# Mutating a nanobody at its interface with acylphosphatase

The starting design is a 120-residue nanobody (VHH) that sits across a helix and a neighbouring strand of its target, acylphosphatase. All structures and binding outcomes here are computed, and none has been measured.

Target: MTIKTIQIVVTGQVQGVGFRFSTYQKATKIKLTGYVKNLSTGQVEIVTQGSEEQIKELLQWLDDGGPRSAHIERYHVTDYTKDTVFSRFAVTY

Starting nanobody: EVQLVESGGGVVQPGGSLRLSCAASGFTVGDVALYWYRQAAGIERELIASINTSGTTYYVDSVKGRFTISRDNSENTMYLQMNSLRAEDTGLYYCAALVRPSAFLIEKYWGQGTLVTVSS

In silico complex, binder last:
């Protein structure tokens, strides 16, 4: 089993619409670890760690537009280069 | 290249029907989340209907039961069937899709809009 960590930066109407909480709920259900955080740019950062299959499941949820209350315009995925191990998925500030 | 082209707008009486089309190129309509937005004069675009990759639909309350979103993979086209039209449905209708142009990016693409006018 290969564990990967990625960073996702989400652009759109994604702050103040319950997006972080919805992401937390979805990631926890999939059993991914990491965090979701509002950025000062108005974007949302998601850092998530898990199997390729678990990550694909989260990305598919975003590809379907995420929670109904949010409006995703785009997201960008990069590899997370730090060697951090996350034990849970958290909403951070 | 990703393109979306709306058609089927026009003038219709209250209580009438229209079917809007959104012809897609550069991606397969069955593989992405698809959206209809509308914009009345002087207000922001609002999401009115969507269909995800598994076929699950969403409608805003003001159109629920009157509008139906669908797609046809053989024609690579999304549709919006609009029944029981009202004056407040007047506006510019846009289709949109969340498309993955690369392994690292997903992005919403928009059509140019088609005008629907509901008047007696």
């Amino acid at each position: 089993m290969t564990i990967k960590t990625i960073q996702i930066v989400v652009t759109g109407q994604v702050q103040g619409v319950g997006f972080r909480f919805s992401t937390y709920q979805k990631a926890t259900k999939i059993k991914l670890t990491g965090y979701v955080k509002n950025l000062s740019t108005g974007q949302v950062e998601i850092v998530t760690q898990g199997s390729e299959e678990q990550i694909k499941e989260l990305l598919q949820w975003l590809d379907d537009g995420g929670p109904r209350s949010a409006h995703i315009e785009r997201y960008h995925v990069t590899d997370y280069t730090k060697d951090t191990v996350f034990s849970r998925f958290a909403v951070t500030y | 290249e990703v393109q979306l082209v709306e058609s089927g707008g026009g003038v219709v009486q209250p209580g009438g029907s229209l079917r809007l089309s959104c012809a897609a190129s550069g991606f397969t309509v069955g593989d992405v989340a698809l959206y209809w937005y509308r914009q009345a004069a002087g207000i922001e675009r609002e999401l009115i209907a969507s269909i995800n990759t598994s076929g699950t639909t969403y409608y805003v309350d003001s159109v629920k039961g009157r509008f139906t979103i669908s797609r046809d993979n053989s024609e690579n086209t999304m549709y919006l069937q609009m029944n029981s039209l009202r004056a407040e449905d007047t506006g510019l209708y846009y289709c949109a899709a969340l498309v993955r142009p690369s392994a690292f990016l997903i992005e919403k693409y928009w059509g140019q809009g088609t005008l629907v006018t509901v008047s007696s």

Numbering runs sequentially along each chain, without an antibody scheme. CDR3 lies alongside the target strand, with binder F104, I106 and K108 making backbone hydrogen bonds to target V77, Y75 and E73, respectively. On the helix, target D63 forms a salt bridge with binder R100, while target D64 meets A33 of CDR1 and N52 and T53 of CDR2. Framework Y37 hydrogen-bonds to target H71.

Each trial mutates the working design, meaning the best one so far.

## Trial 1: L98K

Swap in L98K and the nanobody ends up a weaker predicted binder. This CDR3 leucine only grazes target L62, D63, G65, I72 and E73, and the lysine variant cannot be placed reliably. Despite the nearby acids, the spot may be too enclosed for a charge.

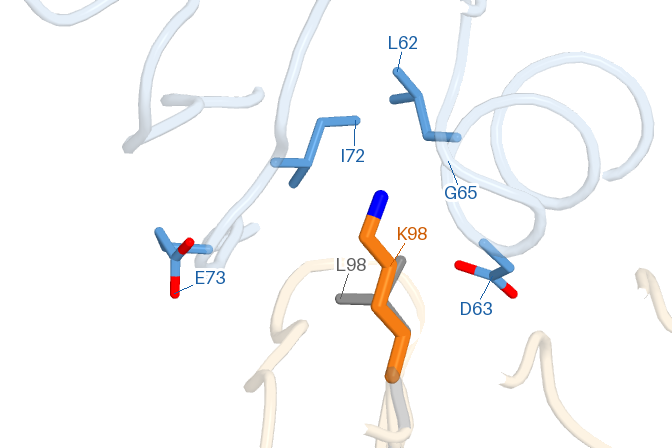
L98K laid onto the earlier design's pose, with the old side chain gray, the new one orange and target L62, D63, G65, I72 and E73 blue. Here and below, any dashes link polar atoms that lie close in one sampled model; the text follows the consensus of the predictions, so the two can differ.

## Trial 2: R100F

Judged against the working design, R100F lowers predicted binding. The CDR3 arginine pairs with target D63 and hydrogen-bonds to target Y75. A phenyl ring can do neither, which may be why the variant finds no convincing pose.

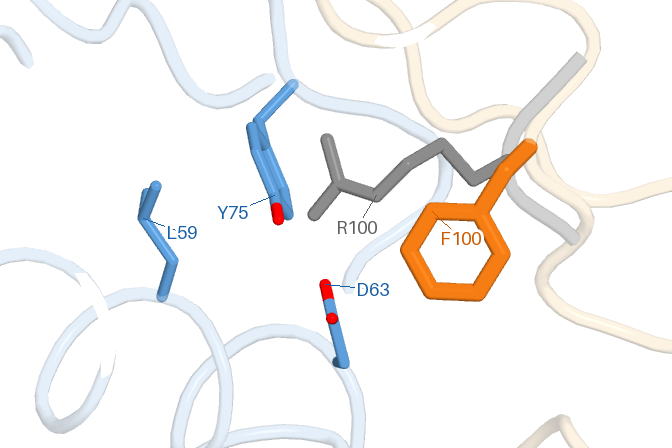
R100F beside target L59, D63 and Y75.

## Trial 3: Y58F

For Y58F, computed affinity is about flat. Either ring at this CDR2 position rests against R68 in a target loop, so the hydroxyl looks dispensable here. The working design keeps tyrosine.

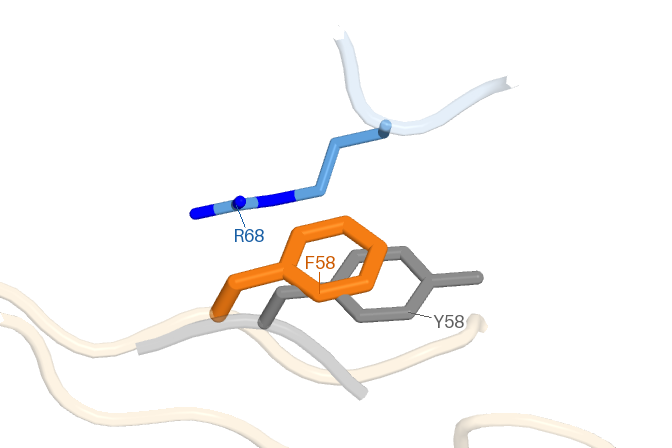
Y58F beside target R68.

## Trial 4: R100Y

The R100Y variant shows reduced predicted binding. Tyrosine can donate a hydrogen bond, unlike phenylalanine, but still offers target D63 no positive charge. The pose is again uncertain, suggesting that a hydroxyl cannot replace arginine's links to target D63 and Y75.

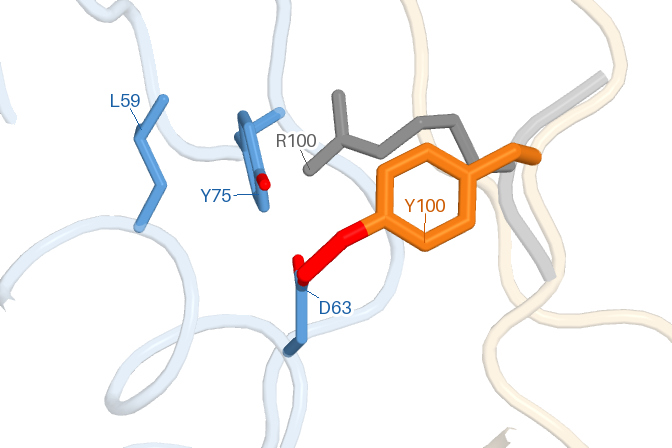
R100Y with target L59, D63 and Y75.

## Trial 5: E107Q

With E107Q swapped in, the nanobody is expected to bind much like the working design. Glutamate and glutamine both lie against target R74 from this CDR3 position. An acid beside an arginine might look essential, but its charge apparently adds little. Glutamate stays.

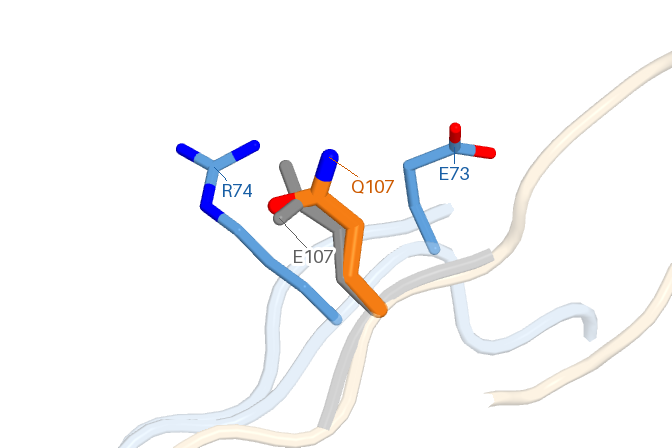
E107Q near target E73 and R74.

## Trial 6: F104M

Compared with the working design, F104M makes no real difference to predicted binding. Methionine preserves the backbone bond to target V77 and also packs against that valine. The extra contact brings no clear benefit, so phenylalanine remains.

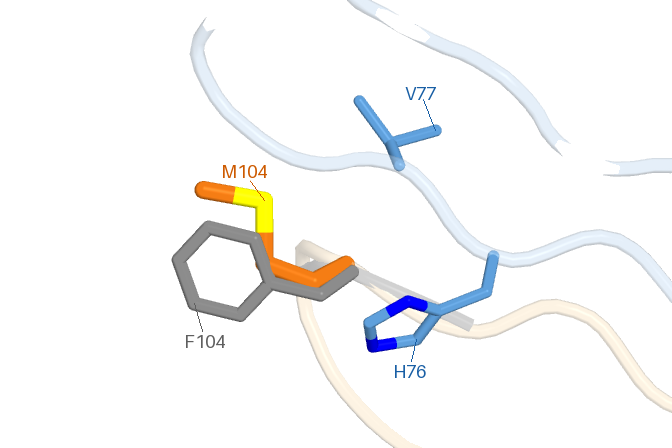
F104M beside target H76 and V77.

## Trial 7: I106V

With I106V, computed affinity goes up sharply. Isoleucine presses against target D63 and Y75, whereas valine keeps the packing and backbone bond with Y75 but no longer leans on D63.

Both side chains are β-branched and suit a strand. Being one carbon smaller, valine may relieve crowding around the aspartate that binder R100 pairs with. I106V joins the working design.

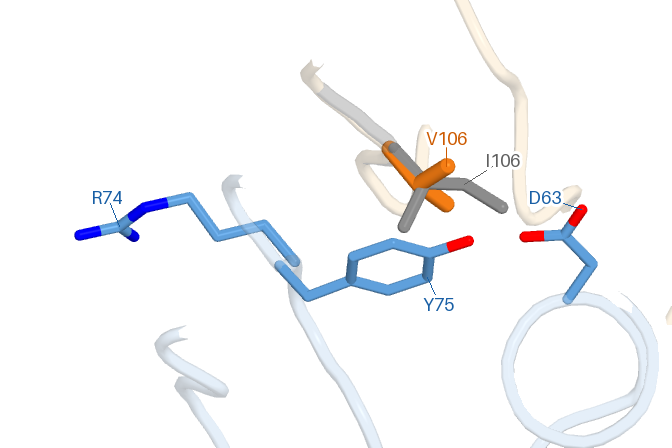
I106V with target D63, R74 and Y75.

## Trial 8: R100I

The R100I variant shows greatly reduced binding in the prediction. Isoleucine has neither the reach nor the polar tip that arginine presents to target D63 and Y75. Losing those bonds probably explains why no dependable pose emerges.

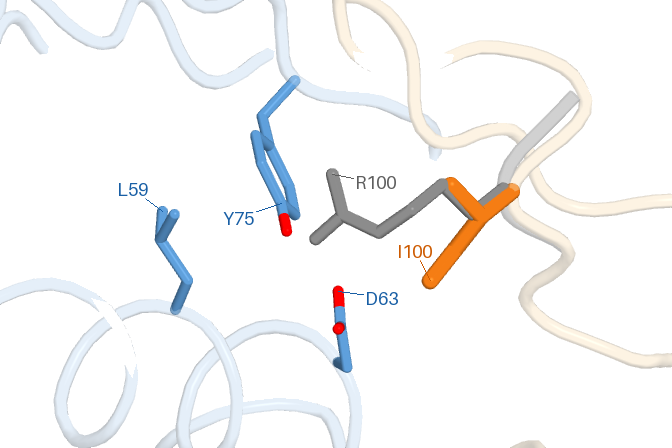
R100I near target L59, D63 and Y75.

## Trial 9: E107W

Put in E107W and the modelled binder comes out weaker. Tryptophan lies against target R74 just as glutamate does, so the contacts do not explain the drop. Since glutamine is tolerated, bulk is a likelier cause than lost charge.

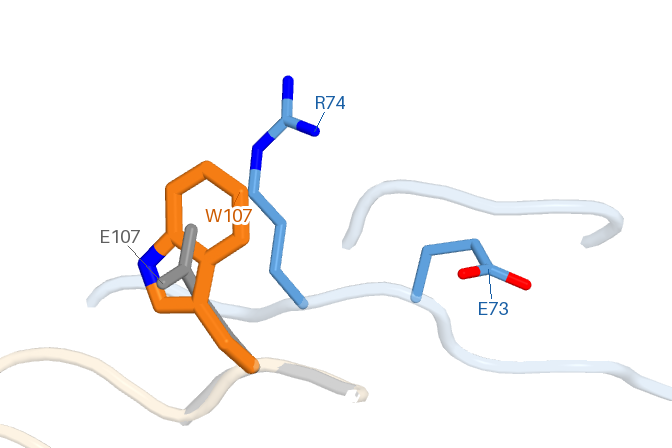
E107W beside target E73 and R74.

## Trial 10: L105K

Against the working design, L105K leaves predicted binding about the same. Both CDR3 side chains rest on target H76, and lysine's hydrocarbon stem may stand in for leucine while its charge stays in water. Leucine is retained.

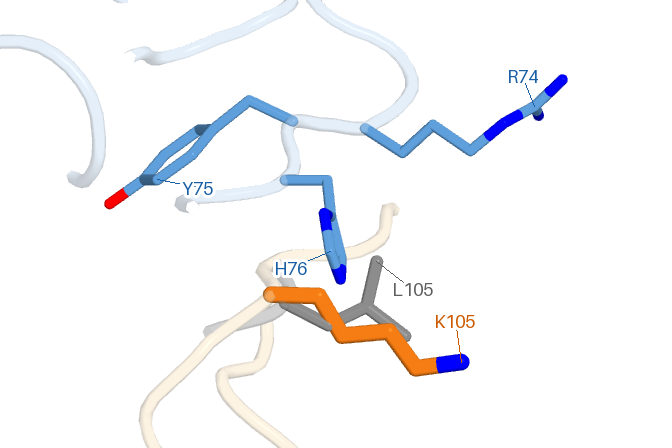
L105K alongside target R74, Y75 and H76.

## Trial 11: T53V

For T53V, computed affinity is down. Threonine hydrogen-bonds to target Q60 and D64, with a backbone bond to D64 as well. Valine has nearly the same shape but only brushes those residues, which points to the hydroxyl as the useful part. Elsewhere, binder framework L47 loses its packing against target H71.

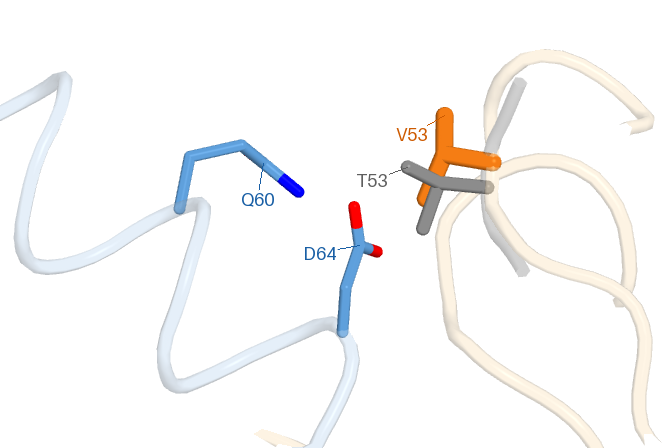
T53V beside target Q60 and D64.

## Trial 12: F104Y

The F104Y variant shows essentially unchanged predicted binding. The backbone bond to target V77 survives, as it does with methionine, so this position seems to work mainly through its main chain. Phenylalanine stays.

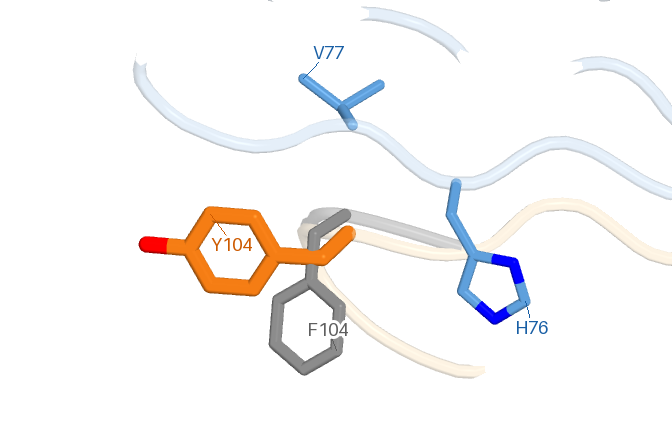
F104Y near target H76 and V77.

## Trial 13: N52I

Swap in N52I and the nanobody ends up a stronger predicted binder. Both residues pack against target D64, so the contacts alone give no reason. Perhaps isoleucine fills the space without the cost of stripping water from an amide that makes no hydrogen bond to the target. N52I is carried forward alongside I106V.

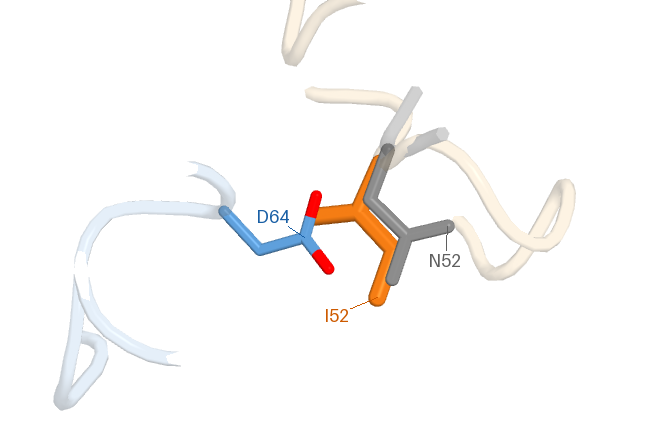
N52I beside target D64.

## Trial 14: T53G

Judged against the working design, T53G diminishes predicted binding. Threonine's hydrogen bonds to target Q60 and D64 disappear, and its packing against D64 fades to a glancing touch. Glycine may also loosen the loop, but the missing hydroxyl is what it shares with valine.

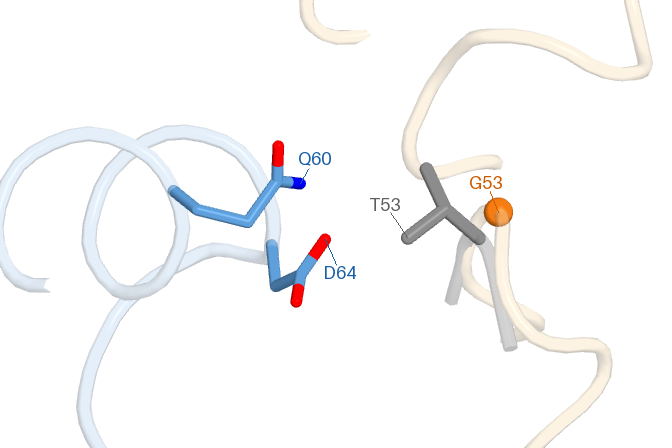
T53G with target Q60 and D64.

## Trial 15: V32A

With V32A, computed affinity holds roughly level. Neither residue at this CDR1 position touches the target consistently. Binder L98 gains packing against target I72, to no evident advantage, and valine is kept.

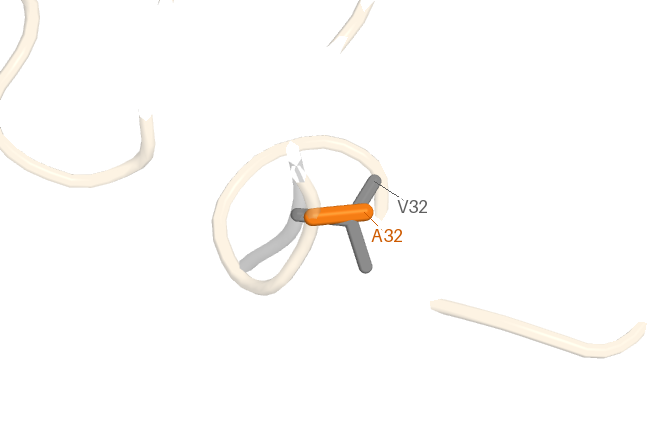
V32A, with no target residue close enough to draw.

## Trial 16: R100Q

The R100Q variant shows weaker modelled binding. Glutamine is polar, but shorter than arginine and neutral, and it holds no lasting contact with target D63, Y75 or any other target residue. New packing between binder L105 and target R74 does not make up the loss. Polarity alone seems insufficient here.

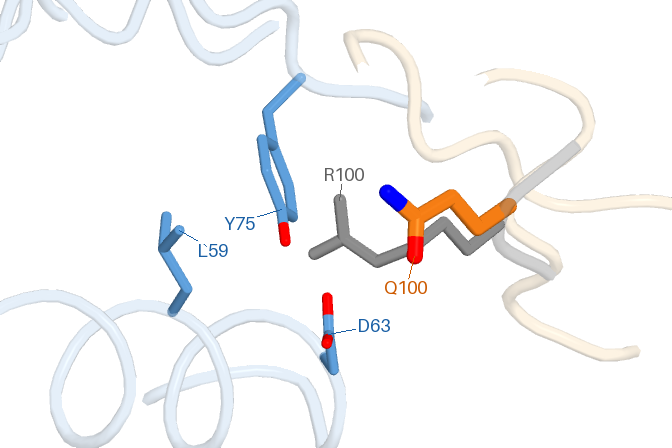
R100Q near target L59, D63 and Y75.

## Trial 17: P101L

Introduce P101L and the binder is predicted to come out stronger. Neither residue makes steady contact with the target, but binder F104 now packs against target V77. Removing proline's backbone restriction may let CDR3 settle more closely along the strand. P101L joins the working design.

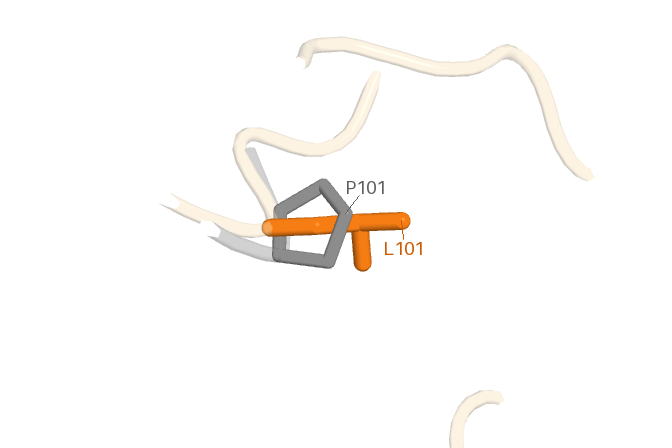
P101L, with no target residue near enough to show.

## Trial 18: L98E

Relative to the working design, L98E cuts predicted binding severely. Leucine by now packs against target D63 and I72, while the glutamate variant has no trustworthy pose. Repulsion from D63 could contribute, but lysine also fares poorly, so the shared problem is probably a charge where nonpolar packing fits.

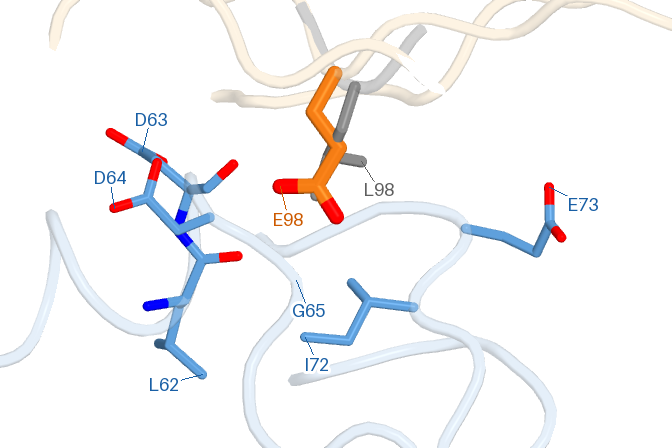
L98E among target L62, D63, D64, G65, I72 and E73.

## Trial 19: V106I

For V106I, computed affinity drops. Restoring isoleucine preserves the backbone bond and packing with target Y75 and brings back the contact with target D63. That supports the idea that the extra carbon crowds the aspartate, and valine stays.

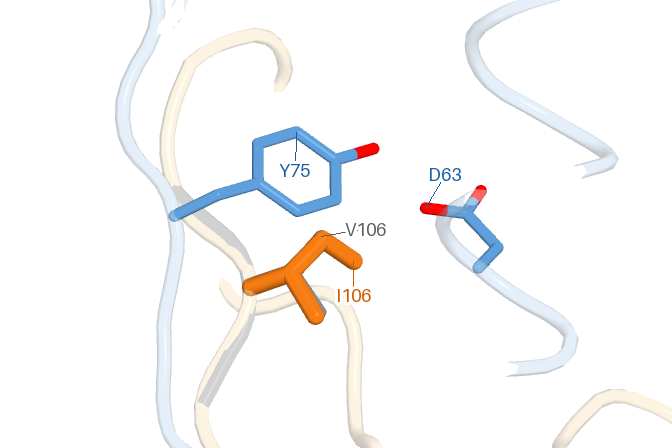
V106I beside target D63 and Y75.

## The final design

The best design overall carries N52I, P101L and I106V. Its modelled interface is confident, and it is predicted to bind far better than the start.

Final nanobody: EVQLVESGGGVVQPGGSLRLSCAASGFTVGDVALYWYRQAAGIERELIASIITSGTTYYVDSVKGRFTISRDNSENTMYLQMNSLRAEDTGLYYCAALVRLSAFLVEKYWGQGTLVTVSS

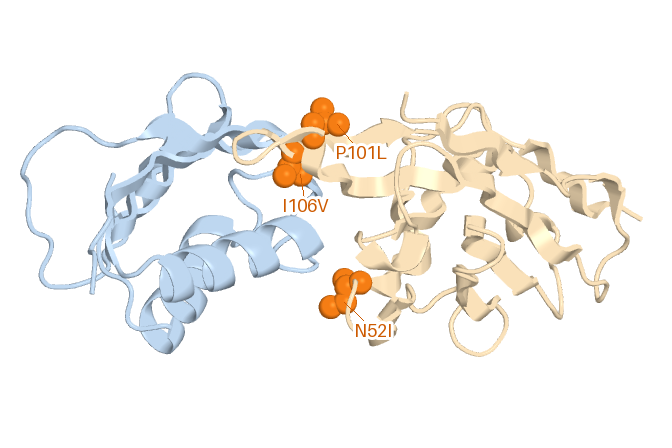
The final complex, with the target pale blue, the binder pale orange and the side chains changed by N52I, P101L and I106V as orange spheres.

## What this target wants from a binder

At the target helix, the predictions favor specific polar partners. Keep arginine at binder position 100 for target D63 and strand residue Y75, and threonine at binder position 53 for target Q60 and D64. Every replacement tried at either position lowers predicted binding.

Around those bonds, they favor nonpolar side chains of suitable size: binder I52 against target D64, binder L98 against target D63 and I72, and binder V106 against target Y75. Leucine is also preferred to proline at binder position 101, apparently through an indirect effect.

Along the strand, the favored designs preserve backbone pairing from binder positions 104, 106 and 108 to target V77, Y75 and E73. Some side chains have latitude: the binder tolerates methionine or tyrosine at 104, lysine at 105 and glutamine at 107, as well as phenylalanine at 58 in CDR2.

On these predictions, avoid giving the binder a charge at 98, a neutral residue at 100, a side chain without a hydroxyl at 53, isoleucine at 106 or tryptophan at 107.